# A nanobody against a Thalassospira immunity protein

The starting design is a 122-residue nanobody that rests its CDR loops and part of its framework against a helix of its target, an Immunity protein 63 domain-containing protein from Thalassospira.

Starting design: QVQLQESGGGLVQAGGSLRLSCAVSGSSFIIYAMGWYRQAPGKQREFVASIRRSGGTVYRDSVKGRFTISRDNAKNTVYLQMNSLKPEDTAVYYCNARDSKSWSLPGSEDYWGQGTQVTVSS

Target: MGTSIKEIQLLVFQLGDKIDAPHNSTRIFDSSPQNGKPHLEIKGEEFHYICEERGLVICKNKTNNIDELLYWIFQDISFEMALDYEYKNRIKNQDSRIILFSKQLEILQKISEKWKLKRQHEINEILKFNPFK

The two are predicted to dock like this:
């Protein structure tokens, strides 16, 4: 049985409630809003998670694994929530990524230890080449 | 190099309005979020408002309902419409921008403008 965008939207609403995500942040687009916000295309058994702006594809990820798709969706949502948090809680003369990454991991922990650990690994790779200042 | 240019500051009477603008130049990356901070003499810099490229906004409680942030993604420009201005809004207003690549590059930080003075007379 193939997974529909409607079914994915319902899962995203349910998981979004666990992290108190703004409702607008959890909307799944089935066509590009052309502002860098991703949209979802289902092609056979593959999920295509695509961001476009002004007719250019900025990013494109594909998978047949719904857990990986949901990770991309919630990595984006948690990033948006952490960014808003960091803006309001900015510490002068501190690398803004410190609060941002910490808050994102905290948010992801509330819905998936697996996703939190995956993001922690990605952050560690970023910091290897771009250490905190 | 990336530069932020604020404009629209000035002197206005209490109850008046001003519209601030800030444009980003020199960036080859998408500007994911933009915002405003302000600093009055002898005080710490404080958050005013921010807007994400997708339209999500956050406001400091004391300006909510009086200030409106908006952006033009094609021009990489953010606006702050300030209505019902009060003497306590007097400050230098600083523009902030964050690109989508700054999180993964060496030395990546957000970007700051030089500031624009807003003075609200009683």
């Amino acid at each position: 049985m193939g997974t529909s965008i409607k079914e994915i939207q319902l899962l995203v609403f349910q998981l979004g409630d666990k992290i108190d995500a703004p409702h607008n942040s959890t909307r799944i687009f089935d066509s590009s809003p052309q502002n860098g916000k991703p949209h979802l295309e289902i092609k056979g058994e593959e999920f295509h998670y695509i961001c476009e702006e002004r007719g250019l594809v900025i990013c494109k990820n594909k998978t047949n694994n719904i857990d990986e798709l949901l990770y991309w969706i919630f990595q984006d949502i948690s990033f948006e929530m952490a960014l808003d948090y960091e803006y309001k809680n900015r510490i002068k003369n501190q690398d803004s990524r410190i609060i941002l990454f910490s808050k994102q991991l905290e948010i992801l922990q509330k819905i998936s230890e697996k996703w939190k650990l995956k993001r922690q690994h990605e952050i560690n790779e970023i910091l290897k080449f771009n250490p905190f200042k | 190099q990336v530069q932020l240019q604020e404009s629209g500051g000035g002197l206005v009477q209490a109850g008046g309005s001003l519209r601030l603008s800030c444009a980003v130049s020199g960036s080859s990356f998408i500007i994911y979020a933009m915002g405003w901070y302000r600093q009055a003499p002898g005080k710490q810099r404080e958050f005013v408002a921010s807007i994400r490229r997708s339209g999500g906004t956050v406001y400091r409680d004391s300006v909510k309902g009086r200030f409106t942030i908006s952006r033009d993604n094609a021009k990489n420009t953010v606006y702050l419409q300030m209505n019902s201005l009060k003497p306590e809004d007097t400050a230098v207003y600083y523009c902030n921008a964050r690109d989508s690549k700054s999180w993964s590059l060496p030395g990546s930080e957000d970007y700051w403008g030089q500031g624009t003075q807003v003075t609200v007379s009683s």

Residues are numbered sequentially along each chain, without an antibody numbering scheme. Target Tyr87 is the hub of the interface, surrounded by binder Ala33, Tyr37, Phe47, Ser50, Asn96 and Arg98. Around it, binder Arg52, Arg98 and Asp110 form salt bridges with target Asp84, Glu86 and Arg90, respectively.

All structures and changes in binding here come from computation, not measurement. Each mutant is made from, and compared with, the best design so far.

## The loops around the target's central helix

Does pairing Tyr32Leu with Ser54Asp cost us anything in binding?

Prediction: No, the mutant gains binding, and both mutations are carried forward. In CDR1, Leu32 keeps the tyrosine's contact with target Phe79 but not with Leu83. In CDR2, Asp54 gives up the serine's contact with target Lys37 and lies near the like-charged Glu80. Neither change looks helpful locally, though binder Arg52 gains a hydrogen bond to target Ser25. The credit cannot be assigned to either mutation.

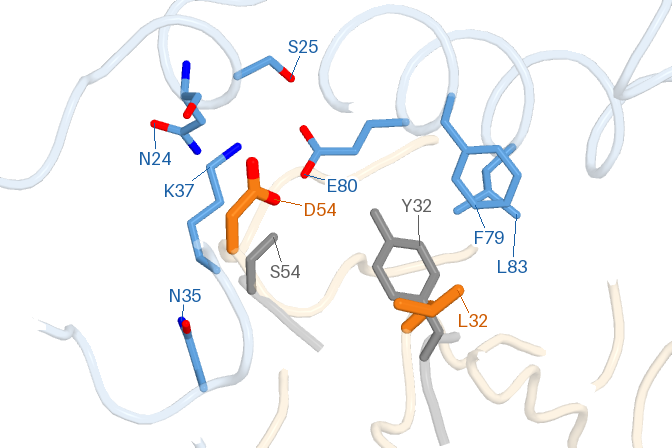
Tyr32Leu and Ser54Asp, with old side chains in gray, new ones in orange, and target residues including Lys37, Phe79, Glu80 and Leu83 in blue. Here and below, any dashes link polar atoms that lie close in one sampled model; the text counts only contacts that most of the models share.

Does the mutant with Arg98Val and Pro106Val retain, exceed or fall short of the binding of the best design so far?

Prediction: It falls short. In CDR3, Val98 still touches target Tyr87 but loses the arginine's contact with Leu83 and salt bridge to Glu86. Pro106 rests against target Asn130, whereas Val106 only grazes Arg97 and Ile126. Either mutation could be responsible.

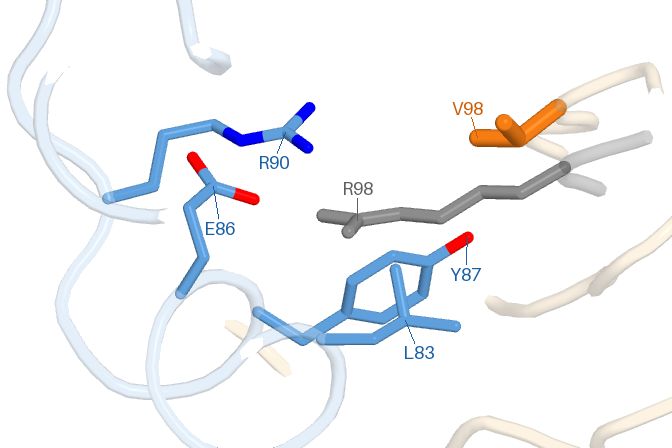
Arg98Val with target Leu83, Glu86, Tyr87 and Arg90.

Is binding preserved, improved or reduced following Arg98Val alone?

Prediction: Reduced. The same contacts with target Leu83 and Glu86 disappear, so this mutation is unfavorable even with Pro106 in place. A short, branched valine may fill the site poorly.

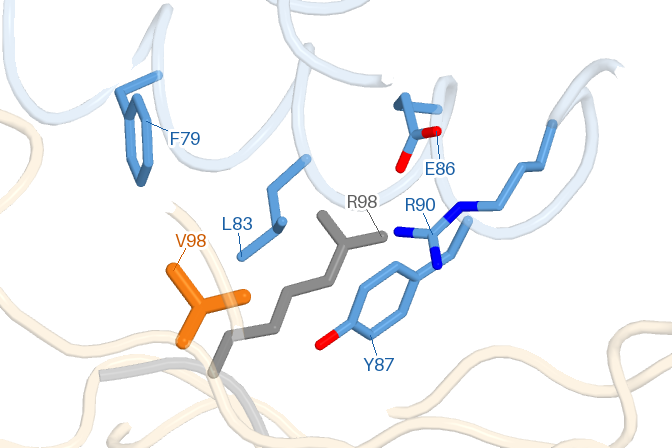
Arg98Val with target Phe79, Leu83, Glu86, Tyr87 and Arg90.

Is binding worse or better with Gly56Arg?

Prediction: Far worse. Gly56 in CDR2 only brushes target Asn24, while arginine reaches Pro22 and forms a salt bridge with Asp84. The pose shifts, and binder Arg52 loses its hydrogen bond to target Ser25 and its packing against Asp84. The new arginine may be competing for a partner already in use.

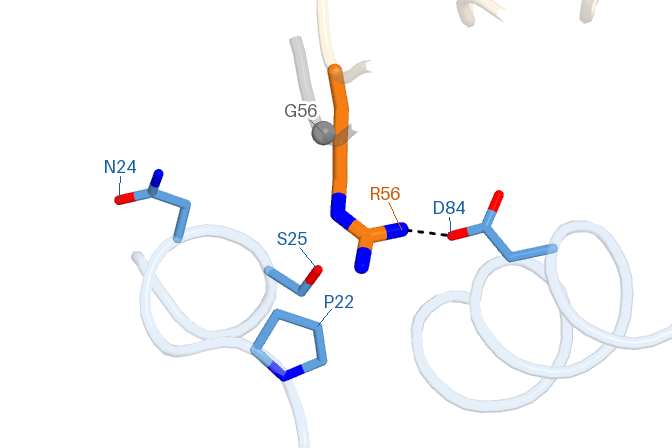
Gly56Arg with target Pro22, Asn24, Ser25 and Asp84.

Is Arg52His expected to increase affinity for the target?

Prediction: No, a large decrease is expected. Histidine at this CDR2 position still lies against target Glu80 and Asp84, but the salt bridge to Asp84 becomes a hydrogen bond, and the bond to Ser25 is lost. This acidic patch appears to prefer a long, positive side chain to a shorter, mostly neutral one.

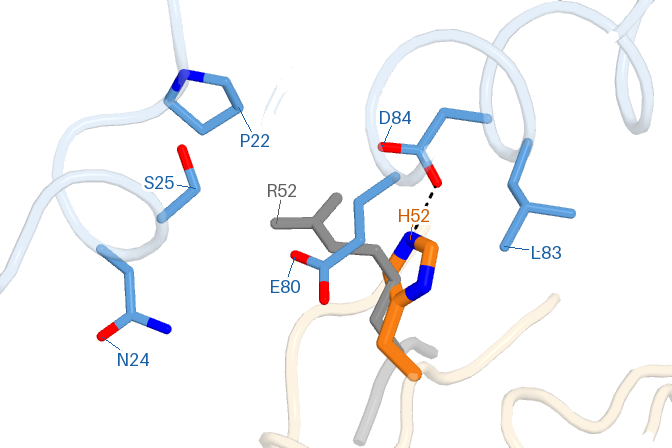
Arg52His with target Ser25, Glu80, Leu83 and Asp84.

Is the combined effect of Ala33Pro and Arg53Asp on affinity positive, negative or null?

Prediction: Strongly negative. Ala33 in CDR1 sits against target Tyr87, and Arg53 in CDR2 against target Asn35 and Gly36, but their replacements make only glancing contact. Binder Leu32 also leaves target Phe79. Proline may distort its loop, and aspartate reverses a charge, but their effects cannot be separated here.

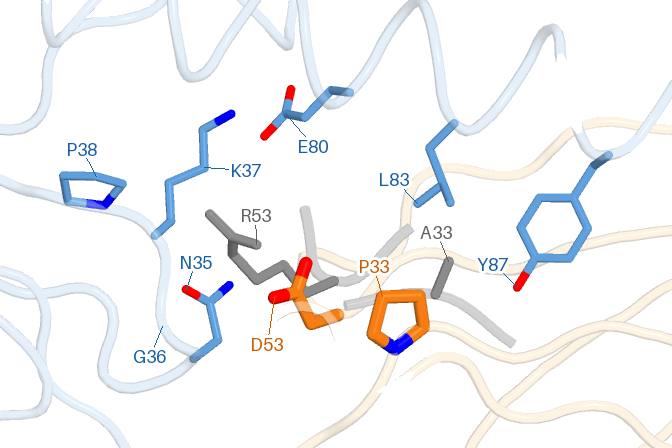
Ala33Pro and Arg53Asp with target Asn35, Gly36, Leu83 and Tyr87.

## CDR3 and the helices it faces

Does Gly107Tyr cost us anything in binding?

Prediction: No, it gains binding, and Tyr107 joins the best design so far. Glycine scarcely reaches target Arg97 and Lys133. Tyrosine settles against target Arg97, Phe101 and Ile126 and hydrogen bonds to Asn130. Its ring probably covers a largely nonpolar surface that glycine leaves unused.

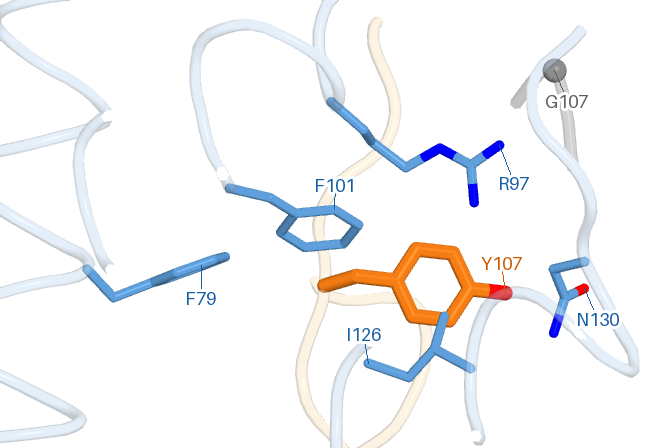
Gly107Tyr with target Arg97, Phe101, Ile126 and Asn130, the old binder laid onto the new pose.

With Tyr107 present, does the Arg98Val mutant retain, exceed or fall short of the binding of the best design so far?

Prediction: It falls far short. This time valine keeps contact with both target Leu83 and Tyr87. The salt bridge to target Glu86 goes, as does a hydrogen bond from binder Tyr37 to target Arg90. Simply touching those two helix residues seems insufficient at position 98.

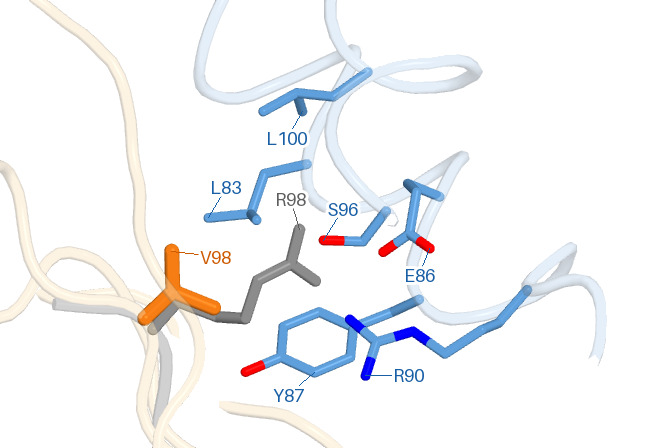
Arg98Val with target Leu83, Glu86, Tyr87, Arg90, Ser96 and Leu100.

## The target's loop, strands and central helix

Is binding preserved, improved or reduced following Arg53Val?

Prediction: Reduced. Arg53 hydrogen bonds to target Asn35 and Gly36 and lies along Gly36 and Lys37. Valine contacts only Asn35, and binder Tyr107 loses its bond to target Asn130. A short nonpolar side chain seems ill suited to this polar loop.

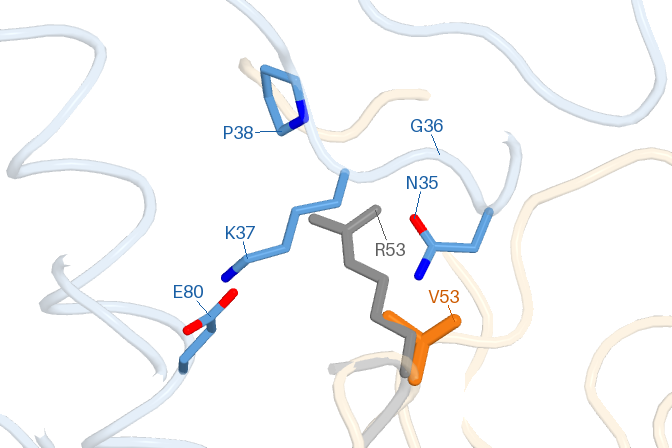
Arg53Val with target Asn35, Gly36, Lys37, Pro38 and Glu80.

Is binding worse or better with Ser50Lys and Trp103Leu together?

Prediction: Much worse. In CDR2, Lys50 keeps the serine's contact with target Tyr87, reaches Leu83 and forms a salt bridge with Asp84. Binder Arg52 loses the same contacts as with Gly56Arg, again suggesting competition. In CDR3, the smaller Leu103 touches target Tyr49 and Cys59, where tryptophan touches Ile58 and Cys59. Either mutation, or both, may cause the loss.

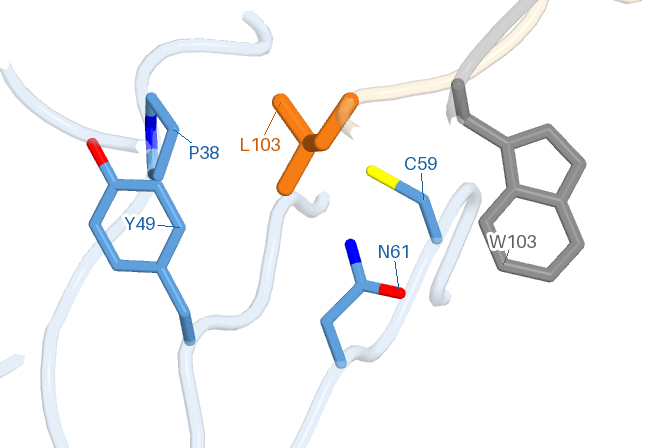
Trp103Leu with target Pro38, Tyr49, Cys59 and Asn61, the old binder laid onto the new pose.

Is Gly35Asp expected to increase affinity for the target?

Prediction: No, a large decrease is expected. Gly35 in CDR1 lies just within reach of target Tyr87. The mutant cannot be placed reliably on the target, so its contacts offer no explanation. Plausibly, a charged side chain is hard to bury beside that ring.

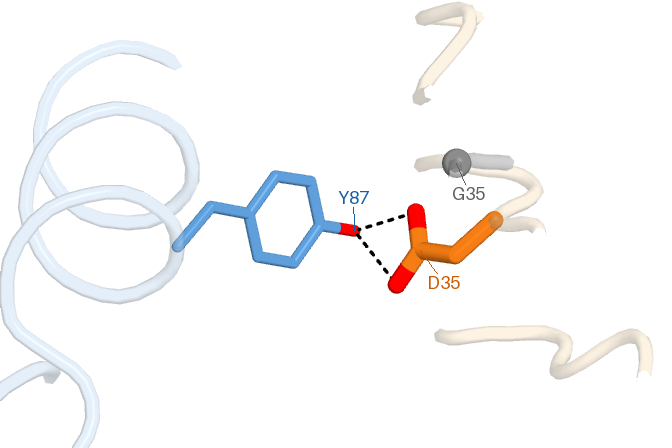
Gly35Asp with target Tyr87.

Is the effect of Arg52Lys on affinity positive, negative or null?

Prediction: Negative. Lysine retains the salt bridge to target Asp84 and the packing against Glu80 and Asp84, but lacks arginine's hydrogen bonds to Asn24 and Ser25. Taken with Arg52His, this suggests that both the charge and arginine's several hydrogen bond donors matter.

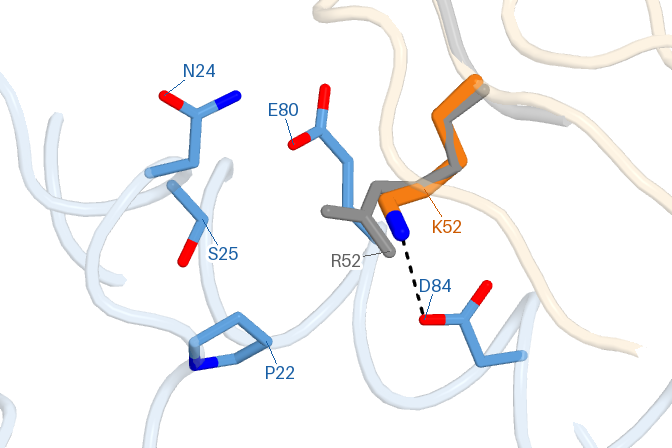
Arg52Lys with target Asn24, Ser25, Glu80 and Asp84.

Does Ala33Gly cost us anything in binding?

Prediction: Yes, binding weakens. Without its methyl group, position 33 hardly meets target Tyr87, and binder Asn96 loses its hydrogen bond to that residue. Glycine probably loosens the fit around the ring.

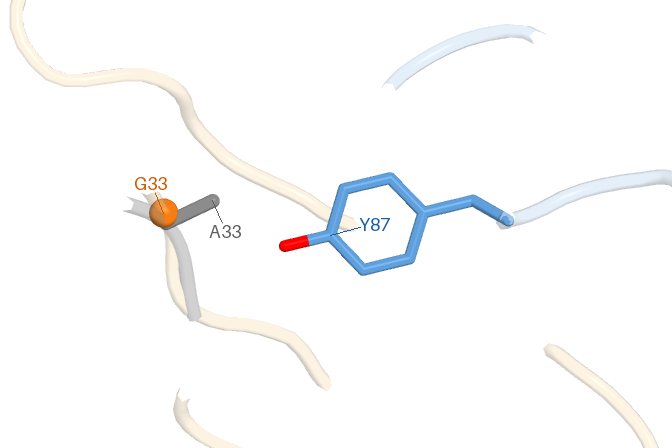
Ala33Gly with target Tyr87.

Does the mutant with Leu32Ile and Gly35Leu retain, exceed or fall short of the binding of the best design so far?

Prediction: It falls far short. Ile32 touches target Phe79 and Leu83 just as leucine does. Leu35 presses on target Tyr87, which glycine only skims, while binder Tyr37 loses its packing there and its bond to target Arg90. Crowding at position 35 would also fit Gly35Asp, although this pair does not isolate it.

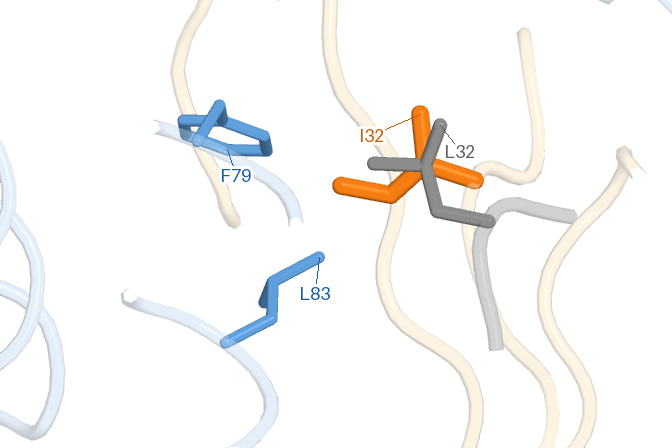
Leu32Ile with target Phe79 and Leu83.

## The flanks of CDR3 and the edge of CDR1

Is binding preserved, improved or reduced following Arg98His?

Prediction: Improved, and His98 is carried forward. Histidine keeps contact with target Leu83 and Tyr87, giving up the salt bridge to Glu86 but also removing a positive charge from beside Arg90. The backbones of binder Asn96 and Ala74 gain hydrogen bonds to target Tyr87 and Arg54, respectively.

The salt bridge therefore looks dispensable. Yet valine also removes the repulsion and can touch the same two residues, so those contacts alone do not explain the difference. Histidine's flat, polar ring may simply fit better.

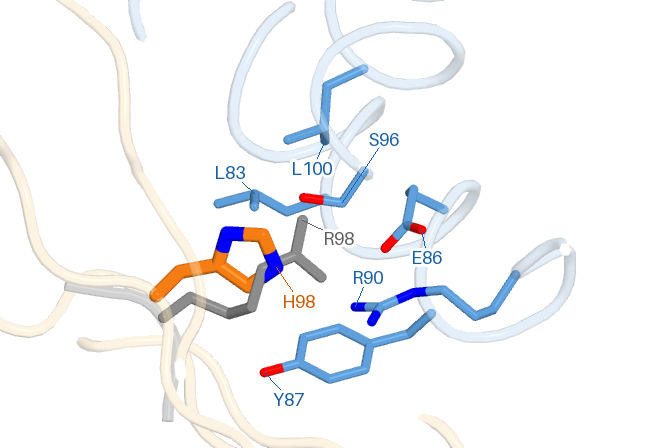
Arg98His with target Leu83, Glu86, Tyr87 and Arg90.

Is binding worse or better with Ile30Thr and Ser108Trp together?

Prediction: Far worse. In CDR3, Trp108 extends the serine's contact with target Phe79 to Arg97, Leu100 and Phe101. In CDR1, however, Thr30 loses isoleucine's hold on target Gly36 and Ile58, and binder Arg53 loses its hydrogen bonds to target Asn35 and Gly36. Threonine may release this edge, or the bulky tryptophan may lever it away.

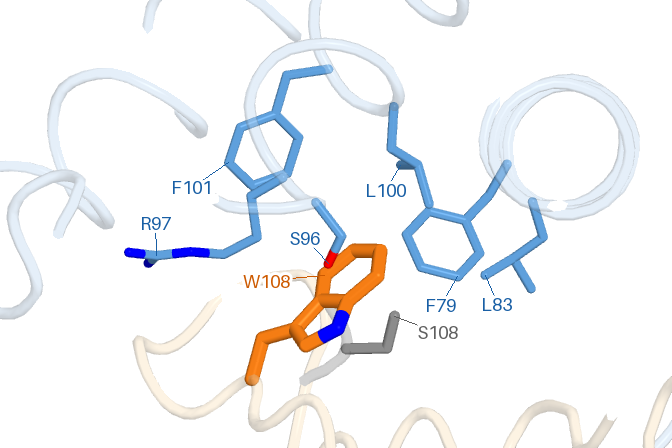
Ser108Trp with target Phe79, Arg97, Leu100 and Phe101.

## The whole interface

The best design overall carries Tyr32Leu, Ser54Asp, Arg98His and Gly107Tyr. It is predicted to bind far better than the starting design, and its interface is modelled with confidence.

Final design: QVQLQESGGGLVQAGGSLRLSCAVSGSSFIILAMGWYRQAPGKQREFVASIRRDGGTVYRDSVKGRFTISRDNAKNTVYLQMNSLKPEDTAVYYCNAHDSKSWSLPYSEDYWGQGTQVTVSS

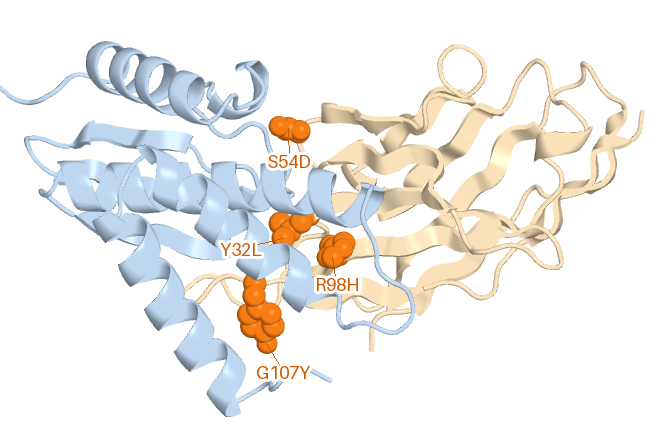
The final complex, with the target in pale blue, the binder in pale orange and the side chains that differ from the start as orange spheres.

## What this target wants from a binder

The predictions favor a snug enclosure for target Tyr87: aromatic Tyr37 and Phe47 from the binder, hydrogen bonding from Asn96, alanine at 33 and glycine at 35. At binder position 98, they prefer histidine to arginine, and arginine to valine.

In CDR2, they favor arginine at both 52 and 53, the first linking target Asp84 and Ser25, the second holding the target loop at Asn35 and Gly36. In CDR3, they reward tyrosine at 107 against target Phe101 and Ile126. The best design also uses hydrophobic side chains at 30, 32 and 103, though none of these positions is tested alone.

The predictions disfavor charge or bulk at binder position 35, shorter side chains at 52 and 53, and mutants that bring another positive charge to target Asp84. They give little reason to add a salt bridge or a large side chain when it comes at the expense of established contacts.